# Shaping an Antibody Interface Around a Tryptophan and a Row of Charges

Trp56 is the only tryptophan in this target site: a large, flat, mostly nonpolar side chain. It shares a helical surface with two more aromatics, Phe59 and Tyr62, while the acids Glu52 and Glu55 lie close by in sequence. Further along the chain, arginines (Arg81, Arg92, Arg99, Arg103, Arg107) alternate with aspartates (Asp85, Asp89, Asp96). A binder here must satisfy both greasy and charged neighbors.

The target is a SAV-6107-like HEPN domain-containing protein from Tessaracoccus. The binder is an antibody Fv, made of a VH and a VL chain. Every structure and every ranking below was computed; none was measured.

Target sequence: MATTDPTPRPADRYVHAHRQAEQVALKVISASPRRFRGRHDVWELLGLVAPELGEWASFFGYLSTRVEVAAAGEHAIISAREADDLARDLERFCVDAARRVRRVGERGAS

Starting design: VH: QVQLKESGPDLVQPSQTLSLTCTVSGFSLEDYSIHWVRQPPGKGLEWVGTLQFYGIPLYNSALKSRLSISRDTSKNQVFLKLSSLETEDTAMYYCTRSERLDLSQPGMDYWGQGTSVTVSS VL: DIQMTQTTSSLSASLGDRVTFSCRASQDIYGNLNWYQQKPDGTVKLLIFYTDELQSGVPSRFSGSGSGTDYSLTIANLEQEDFATYFCQQKLLGIETFGSGTKLEIK

In silico complex, binder last:
């Protein structure tokens, strides 16, 4: 039985926002000429290549475990407030990430 | 209305542990990061540490080995513990906040009045 | 660790003057630079955040500028209430560092 739901669950919105933040972080990392040895998660790499985004990296990295739990089906742990807050956080992160790309993009990237 | 108030002992001895409390009102600790900043007599401001709005502390590297910051959100309180006190820890201690929802504008907008701590034998 | 340097410990000026405070970071801080005013009674107030953004309630005679490692606070048309100590502060990677402060005194 297929249904259309125009309002996604708070947990689904939360997981989506975090995954979008991860994609933004990957774009910042891939735009950097720097390379780092060893294994690093995306948030660790973000803090290394873009120190000015370090608080964002710490924040989104901290959320990763909670996002995994929600994605695995524990939907009730995410309130509508939390999902709305993270969506707004994502919007602000996108602004700061775009500012970083503009301001430091000429370092060895010409 | 937003208020932060520091409390604790005003005189302590070297090697003891300093315990300070910041009591807040007018906002939620889950929406704001709380910072501890100190000022030795006649000197400038020194950041001690931050309890981030999501509950994880960050510490000044020079103090990290002696420092613990924690909170009780149900009591609207943030705690500072600084162990192995030295006379150089004598200072005015302030708590202050910064807004969570505007991470790109990380200013300390409201400050407590400060509490004076003297470390003396 | 990032160090913040305010090389001038005090400035003297008269009412109506224009003064500029300097602050230098030991590395690029990407504009993550705030300015604070501390009155003689110990009261601290945020003036400027993110280099040049004026905090609500702060008079427009205050302005900030800079980039990279070099930053400035300017006060035009000094008033009596402006005689205080001014601190710069960086916040990069969640680690915060204040400069040593510059005291503004009446000439």
């Amino acid at each position: 039985m297929a249904t259309t739901d125009p309002t996604p669950r708070p947990a689904d919105r939360y997981v989506h926002a975090h995954r979008q933040a991860e994609q933004v972080a990957l774009k910042v990392i891939s735009a950097s000429p720097r390379r780092f040895r060893g294994r690093h998660d995306v948030w660790e790499l973000l803090g290394l290549v873009a120190p000015e985004l370090g608080e964002w990296a710490s924040f989104f990295g901290y959320l990763s475990t909670r996002v995994e739990v929600a994605a695995a089906g524990e939907h009730a742990i995410i309130s509508a407030r939390e999902a709305d807050d993270l969506a707004r956080d994502l919007e602000r992160f996108c602004v700061d990430a775009a500012r970083r790309v503009r301001r430091v993009g000429e370092r060895g990237a010409s | 209305q937003v208020q932060l108030k520091e409390s604790g002992p005003d005189l302590v001895q070297p090697s003891q542990t300093l315990s300070l409390t910041c009591t807040v009102s007018g906002f939620s600790l889950e929406d704001y990061s709380i910072h501890w900043v100190r000022q030795p007599p006649g000197k400038g401001l020194e950041w001690v540490g931050t309890l981030q709005f999501y509950g994880i502390p960050l510490y000044n590297s020079a103090l990290k080995s002696r420092l613990s910051i924690s909170r009780d959100t149900s009591k609207n309180q943030v705690f500072l513990k600084l162990s192995s006190l030295e006379t150089e820890d004598t200072a005015m201690y302030y708590c202050t906040r910064s807004e969570r929802l505007d991470l790109s504008q990380p200013g300390m907008d409201y400050w407590g009045q400060g509490t004076s701590v003297t470390v003396s034998s | 660790d990032i160090q913040m340097t305010q090389t001038t410990s005090s400035l003297s000026a008269s009412l109506g003057d224009r003064v500029t405070f300097s602050c230098r970071a030991s590395q690029d801080i990407y504009g993550n630079l705030n300015w604070y005013q501390q009155k003689p009674d110990g009261t601290v107030k945020l003036l400027i955040f993110y280099t040049d953004e004026l905090q609500s309630g702060v008079p427009s005679r205050f302005s900030g500028s800079g980039s990279g490692t070099d930053y400035s606070l300017t006060i035009a048309n000094l008033e009596q209430e402006d005689f205080a100590t001014y601190f710069c502060q960086q916040k990069l990677l969640g680690i915060e560092t204040f400069g040593s402060g510059t005291k503004l005194e009446i000439k």

Residues are numbered sequentially along each chain, not by an antibody scheme. In the starting model, VH Tyr54 packed on the target's Phe59 and Tyr62, VH Arg100 formed salt bridges with its Asp85 and Asp89, and VL Leu92 and Leu93 covered its Pro51. Each variant below was compared with the running best, which at first was this starting design.

## 1. VH Q52Y

The first variant carried one substitution in CDR-H2, Q52Y. It outperformed the starting design in silico and became the running best. VH Gln52 had made no steady contact with the target. Tyr52 packed on the target's Glu55 and hydrogen-bonded to it. A likely reason is that tyrosine offers both a broad ring and a polar hydroxyl, so an idle position gained a role.

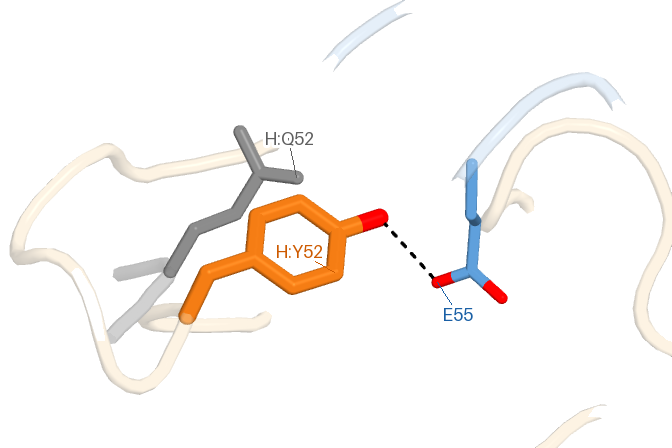
VH Q52Y beside the target's Glu55, with the old side chain in gray, the new one in orange and the target's residues in blue. Dashes in these pictures mark polar contacts in a single prediction; a bond that most other predictions lack is treated as absent in the text.

## 2. VH R100L with VL Y50N, K91R and L93F

This variant combined R100L in CDR-H3 with Y50N in CDR-L2 and K91R and L93F in CDR-L3. It underperformed the running best by a wide margin in silico and was set aside. VH Arg100 had paired with the target's Asp89, despite the like charge of nearby Arg92. VL Tyr50 had packed on Arg99 and hydrogen-bonded to Arg99 and Arg103, VL Leu93 had packed on Pro51 and Gly54, and VL Lys91 had only grazed Glu55. The variant gave no dependable model of the complex, so its new contacts cannot be read. Losing the positive charge of Arg100 probably hurt, but four changes came together.

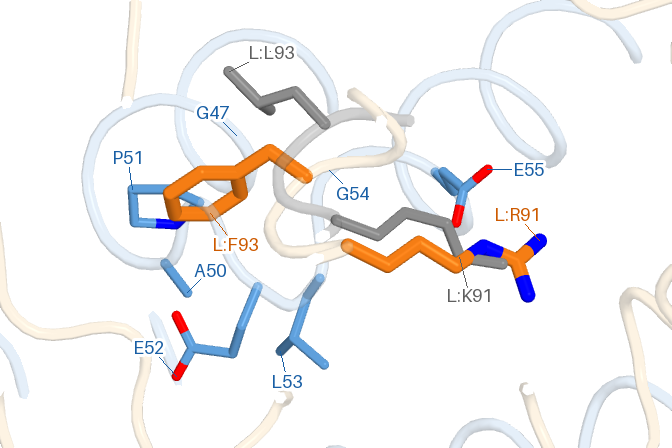
VL L93F and K91R near the target's Pro51, Glu52, Gly54 and Glu55, with the variant laid onto the earlier design's pose.

## 3. VH Y54L

Here a single CDR-H2 substitution, Y54L, was tested. The variant fell far short of the running best in silico, which stayed in place. VH Tyr54 had packed on the target's Phe59 and Tyr62; with Leu54 the predicted complex was too uncertain to interpret. Leucine is nonpolar but not aromatic, which suggests that the tyrosine ring mattered against these two aromatic neighbors.

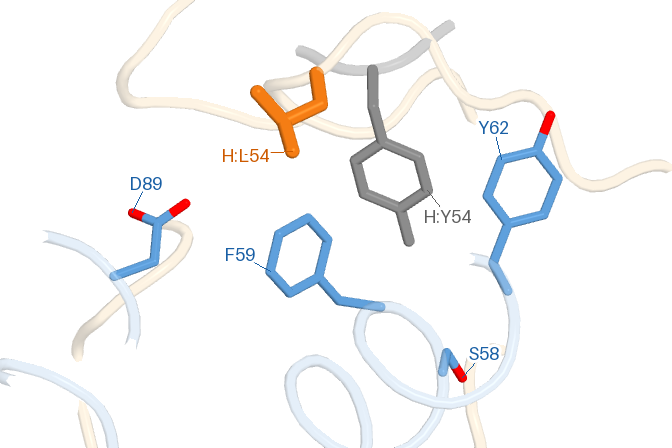
VH Y54L near the target's Phe59 and Tyr62.

## 4. VH I56V and R100S with VL N32G and L93F

Four substitutions arrived together: I56V in CDR-H2, R100S in CDR-H3, N32G in CDR-L1 and L93F in CDR-L3. In silico, the running best outperformed this variant by a large margin and was kept. VH Ile56 had packed on the target's Tyr62, VH Arg100 had held its salt bridge with Asp89, and VL Leu93 had covered Pro51 and Gly54. VL Asn32 had made only slight contact with Glu52. No reliable placement emerged for the variant. Short, neutral serine could not replace arginine's charge, a plausible contributor that this combination cannot isolate.

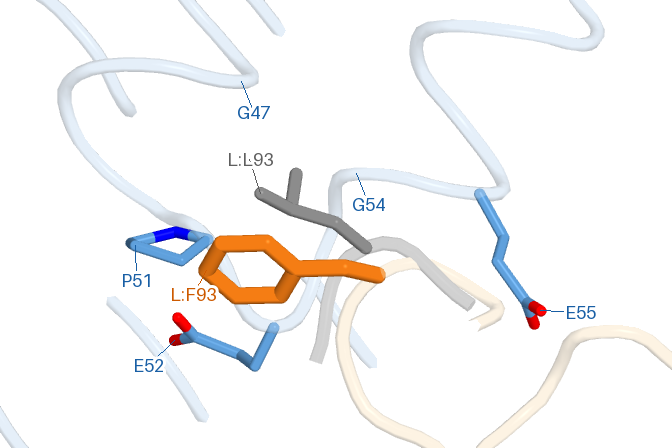
VL L93F near the target's Pro51, Glu52, Gly54 and Glu55.

## 5. VH S104T

This variant changed one CDR-H3 residue, S104T. It performed about level with the running best in silico, so the earlier design was retained. VH Ser104 had lightly touched the target's Asp96 and Arg99; Thr104 did the same and also brushed Val95. Serine and threonine both carry a hydroxyl and differ by one methyl group, which fits the near-tie.

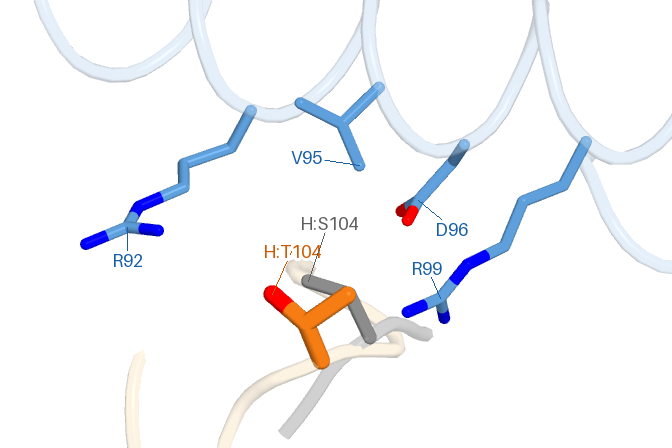
VH S104T near the target's Val95, Asp96 and Arg99.

## 6. VL G94L

The next substitution, G94L, fell in CDR-L3. The variant underperformed the running best heavily in silico and was not carried forward. VL Gly94 had made only marginal contact with the target's Glu55, yet replacing it left no trustworthy model of the complex. Glycine has no side chain, so leucine's added bulk may not have fitted this spot.

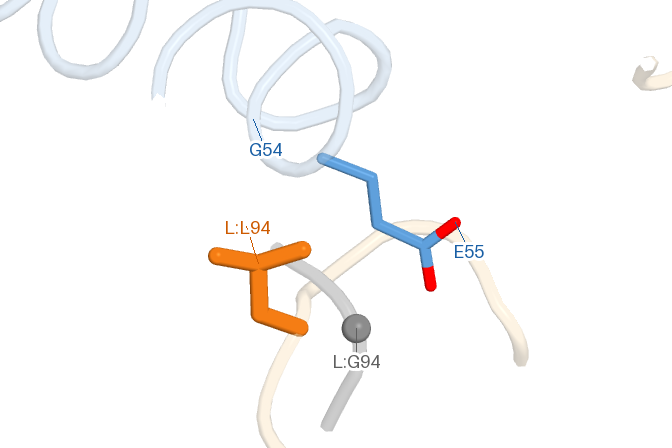
VL G94L near the target's Gly54 and Glu55.

## 7. VH L101F

In CDR-H3, L101F was tried alone. The variant was far outperformed by the running best in silico and was dropped. Both VH Leu101 and Phe101 packed on the target's Glu55, Trp56 and Phe59. Elsewhere, VH Ser104 gained a hydrogen bond to Asp96, while VH Tyr52 lost its bond to Glu55. That loss may have contributed, but the listed contacts do not account for so large a drop.

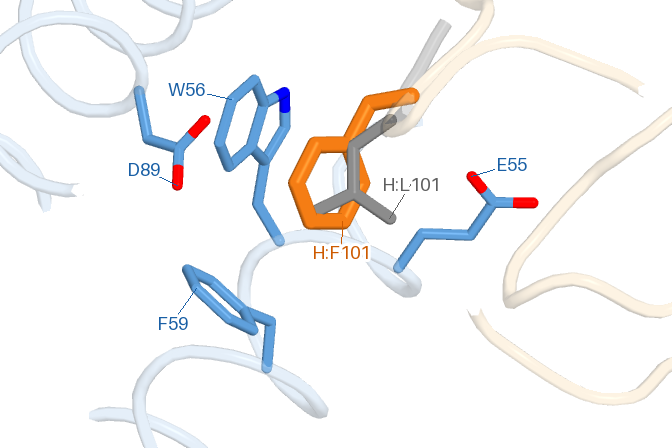
VH L101F near the target's Glu55, Trp56 and Phe59.

## 8. VL L93K

This variant made one CDR-L3 substitution, L93K. It outperformed the running best by a large margin in silico and took its place. VL Leu93 had packed on the target's Pro51 and Gly54, whereas Lys93 packed on Pro51 alone. No new salt bridge appeared, so the contacts do not explain the gain.

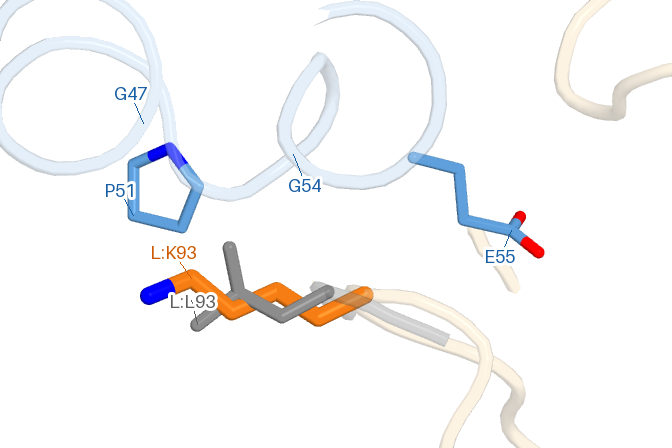
VL L93K near the target's Pro51, Gly54 and Glu55.

## 9. VH Y54K and L103K with VL Y50Q and G94H

This set placed Y54K in CDR-H2, L103K in CDR-H3, Y50Q in CDR-L2 and G94H in CDR-L3. The variant trailed the running best by a wide margin in silico and was rejected. VH Tyr54 had packed on the target's Phe59 and Tyr62, and VH Leu103 on Glu52 and Asp96. VL Tyr50 had packed on Arg99 and hydrogen-bonded to Arg103; VL Gly94 had scarcely met Glu55. The variant's binding arrangement could not be modelled with confidence. Replacing Tyr54's ring with a charged chain probably suited the aromatic patch poorly, though the other changes may share the blame.

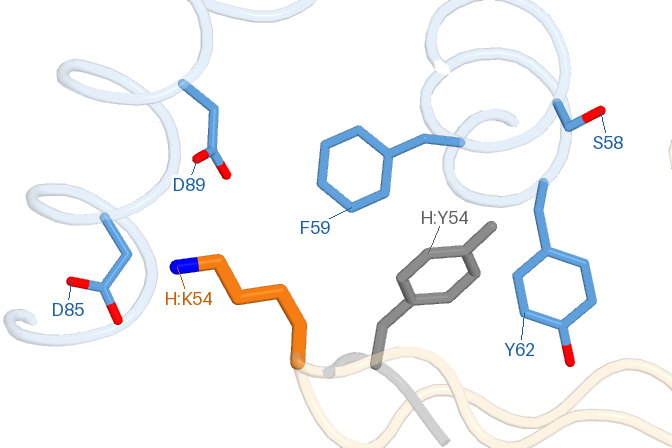
VH Y54K near the target's Phe59 and Tyr62.

## 10. VH L101Y and S104D with VL D28S and Y50W

Two CDR-H3 substitutions, L101Y and S104D, were joined by D28S in CDR-L1 and Y50W in CDR-L2. In silico the variant did far worse than the running best, which remained unchanged. VH Leu101 had packed on the target's Glu55, Trp56 and Phe59, while VH Ser104 had lightly touched Arg92, Asp96 and Arg99. VL Asp28 had formed a salt bridge with Arg107, and VL Tyr50 had packed on Arg99 and hydrogen-bonded to Arg103. None of these contacts could be traced in the variant, whose pose was unreliable. Removing Asp28's negative charge may have cost a favorable pairing, but its share is unknown.

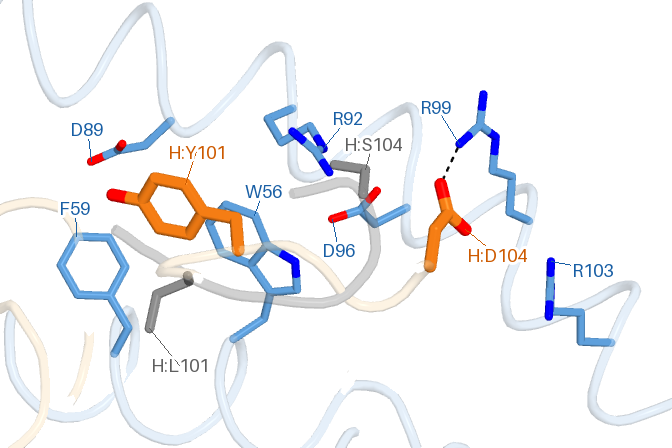
VH L101Y and S104D near the target's Trp56, Phe59, Asp96 and Arg99.

## 11. VH L103M

A lone CDR-H3 substitution, L103M, came next. The variant matched the running best closely in silico, and the existing design was kept. VH Leu103 had packed on the target's Glu52 and Asp96. Met103 preserved both contacts, and its backbone added a hydrogen bond to Asp96. Leucine and methionine are both nonpolar and similar in size, a sensible reason for the small effect.

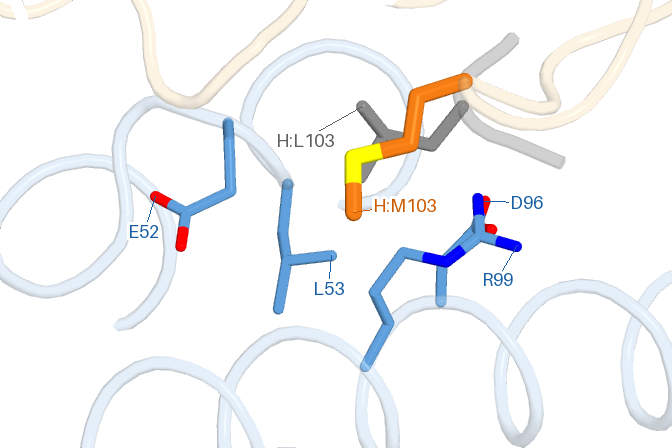
VH L103M near the target's Glu52 and Asp96.

## 12. VH D31Q and L103F with VL N32K and L92Y

This variant combined D31Q in CDR-H1, L103F in CDR-H3, N32K in CDR-L1 and L92Y in CDR-L3. It underperformed the running best in silico, a plain loss rather than a huge one, and was not adopted. VH Asp31 had paired with the target's Arg81 near like-charged Asp85; Gln31 hydrogen-bonded to Asp85 instead. VH Leu103's packing on Glu52 and Asp96 gave way to faint contacts by Phe103 with Glu52, Glu55, Trp56 and Asp96.

On the light chain, VL Lys32 gained a hydrogen bond to the backbone of Glu52, and Tyr92 kept Leu92's packing on Pro51 and Glu52. VH Arg100 gained a salt bridge with Asp85, but VL Tyr30 lost its packing on Pro51. Losing the Asp31 salt bridge may have outweighed the gains, although the substitutions cannot be separated.

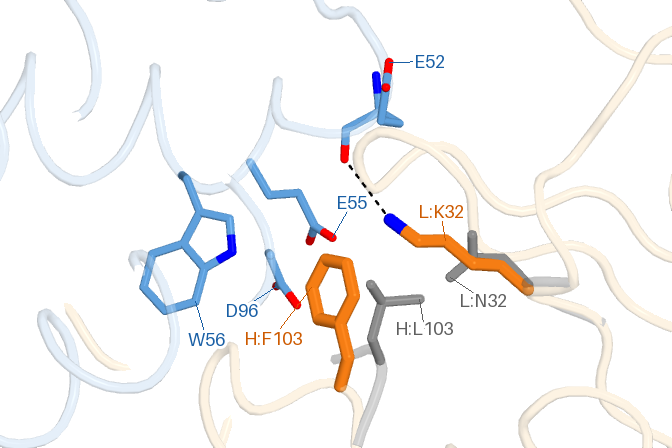
VH L103F and VL N32K near the target's Glu52, Glu55, Trp56 and Asp96, with the old binder laid onto the new pose.

## 13. VH R100Q

R100Q was tested by itself in CDR-H3. The variant underperformed the running best severely in silico, so it was discarded. VH Arg100 had formed a salt bridge with the target's Asp89; Gln100 hydrogen-bonded to Arg92 instead. The pose shifted, and VL Tyr50 lost its packing on Arg99. Glutamine is polar but neutral, so it could not replace the charge pairing with Asp89.

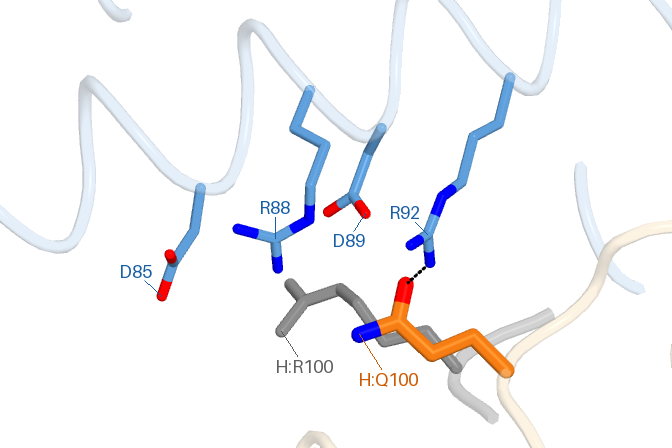
VH R100Q near the target's Asp85, Asp89 and Arg92.

## 14. VH L101V

This CDR-H3 variant carried only L101V. The running best outperformed it by a large margin in silico and was retained. VH Val101 still packed on the target's Glu55, Trp56 and Phe59, as Leu101 had. VH Arg100 even gained packing and a salt bridge with Asp85, while VH Leu103 lost its packing on Asp96. These modest exchanges do not explain the size of the decline.

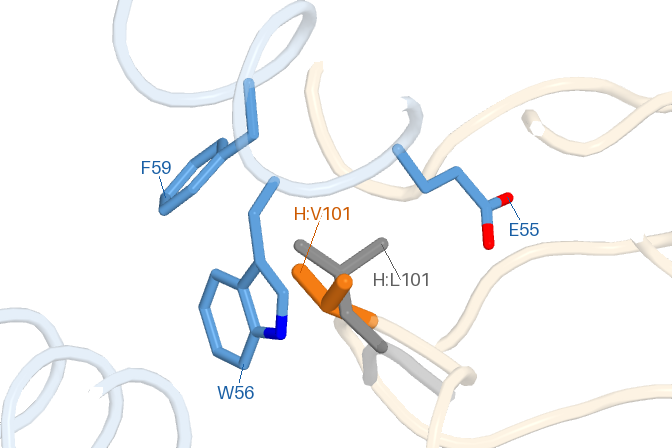
VH L101V near the target's Glu55, Trp56 and Phe59.

## 15. VH R100V

The same CDR-H3 loop received R100V as its sole change. The variant finished far behind the running best in silico and went no further. VH Arg100 had bridged to the target's Asp89; with Val100, no settled model of the complex emerged. Valine is uncharged and nonpolar, a poor expected partner for an aspartate.

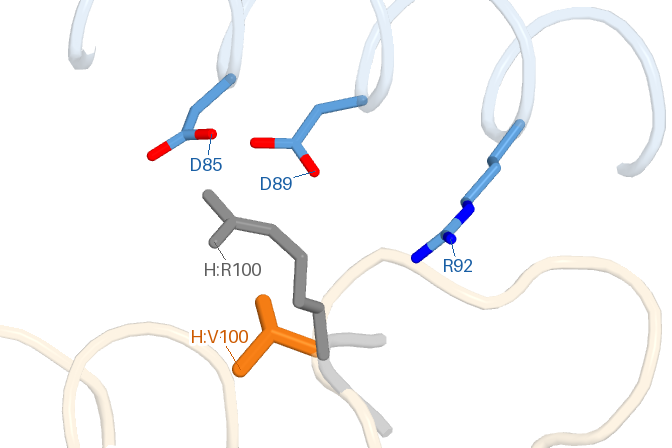
VH R100V near the target's Asp85, Asp89 and Arg92, with the variant laid onto the earlier design's pose.

## 16. VH D31T, S104E and Q105N with VL K93Y

Here D31T in CDR-H1 joined S104E and Q105N in CDR-H3 and K93Y in CDR-L3. The variant performed much worse than the running best in silico, leaving that design in place. VH Asp31 had paired with the target's Arg81, and VL Lys93 had packed on Pro51. VH Ser104 had lightly met Arg92, Asp96 and Arg99, and VH Gln105 had skimmed Arg92. The variant's contacts could not be modelled reliably. Threonine's lack of charge removed one possible anchor, but the combination hides which change mattered most.

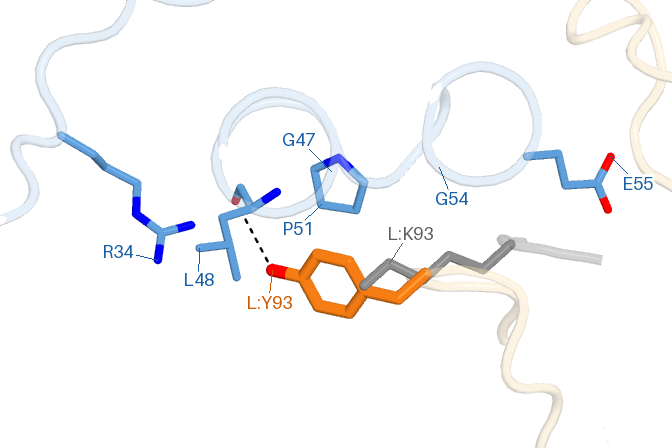
VL K93Y near the target's Pro51, Gly54 and Glu55.

## 17. VH L101I, S104P and Q105L with VL L92E

Three CDR-H3 substitutions, L101I, S104P and Q105L, were paired with L92E in CDR-L3. This variant was heavily outperformed by the running best in silico and was abandoned. VH Leu101 had packed on the target's Glu55, Trp56 and Phe59, and VL Leu92 on Pro51 and Glu52. VH Ser104 and Gln105 had made only light contacts, Ser104 with Arg92, Asp96 and Arg99, and Gln105 with Arg92. The new complex could not be placed with confidence. VL Glu92 may have brought a repulsive negative charge near Glu52, though it was never tested alone.

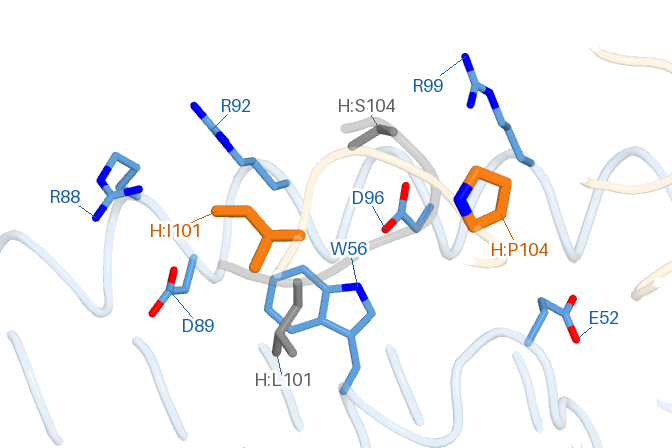
VH L101I and S104P near the target's Trp56, Arg92, Asp96 and Arg99.

## 18. VH P57V, L101G and D102F with VL K93L

This variant joined P57V in CDR-H2, L101G and D102F in CDR-H3, and K93L in CDR-L3. It outperformed the running best in silico and replaced it. VH Leu101 had packed on the target's Glu55, Trp56 and Phe59. Gly101 only skimmed Trp56 and Arg92, but Phe102, replacing an aspartate that had barely met Asp96, packed on all three residues Leu101 had covered.

VH position 57 had no steady contact before or after. VL Leu93 packed on Gly54 where Lys93 had packed on Pro51. VH Glu99 gained a salt bridge with Arg92, and VH Arg100 gained packing and a salt bridge with Asp85. VH Tyr52 lost its packing on Glu55, and VL Leu92 its packing on Pro51. The aromatic Phe102 probably took over Leu101's role, but no single substitution can claim the gain.

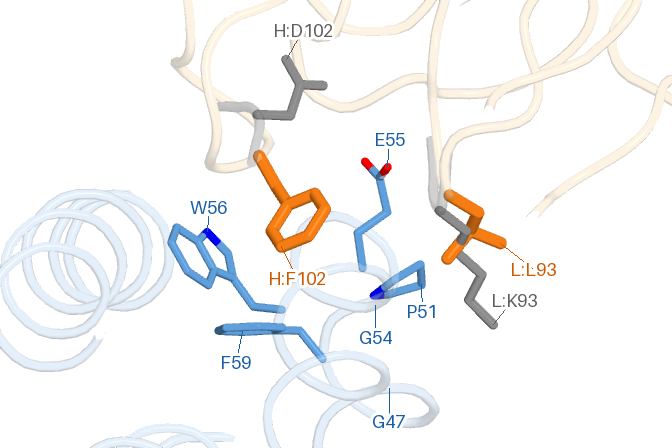
VH D102F and VL K93L near the target's Pro51, Gly54, Glu55, Trp56 and Phe59.

## The final design

The last variant was the overall best, and it far outperformed the starting design in silico. It differed from the start by four VH substitutions, Q52Y, P57V, L101G and D102F; its VL sequence had returned to the original.

Final design: VH: QVQLKESGPDLVQPSQTLSLTCTVSGFSLEDYSIHWVRQPPGKGLEWVGTLYFYGIVLYNSALKSRLSISRDTSKNQVFLKLSSLETEDTAMYYCTRSERGFLSQPGMDYWGQGTSVTVSS VL: DIQMTQTTSSLSASLGDRVTFSCRASQDIYGNLNWYQQKPDGTVKLLIFYTDELQSGVPSRFSGSGSGTDYSLTIANLEQEDFATYFCQQKLLGIETFGSGTKLEIK

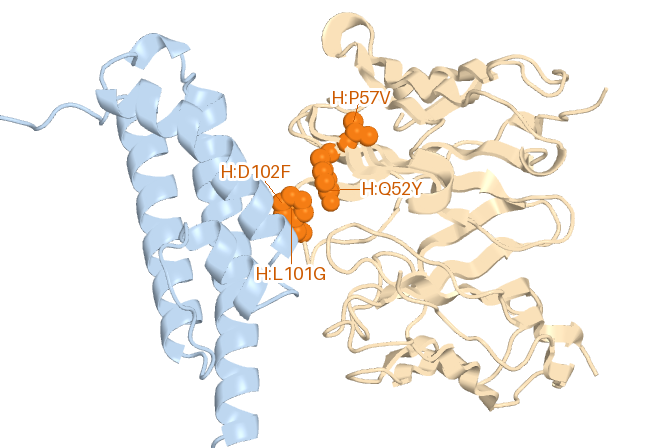
The whole final complex, with the target in pale blue, the binder in pale orange and the side chains that differ from the start as orange spheres.

## What this target wants from a binder

The predictions favor an aromatic side chain over the target's Phe59 and Tyr62. VH Tyr54 filled that role; leucine failed there alone, and lysine failed in a combination. They also favor tyrosine at VH 52, where it reached the target's Glu55.

At VH 100, they favor arginine facing the target's Asp85 and Asp89. Glutamine and valine each fared far worse alone, and leucine and serine did so in combinations. Neutral side chains are best avoided here; lysine was not tried.

Around the target's Trp56, the predictions favor a nonpolar contact from CDR-H3, but its position matters. Phenylalanine and valine at VH 101 both failed alone. Glycine there succeeded only alongside Phe102, so the two are best treated as a pair. VH 103 accepted leucine or methionine, and VH 104 tolerated serine or threonine.

On the light chain, glycine at VL 94 looks worth keeping: leucine failed alone, and histidine failed in a combination. VL 93 remains unsettled, since lysine beat leucine alone, yet leucine returned in the best design. Acidic residues facing the target's arginines also look useful, such as VH Asp31 near Arg81 and VH Glu99 near Arg92, but no trial isolated either one.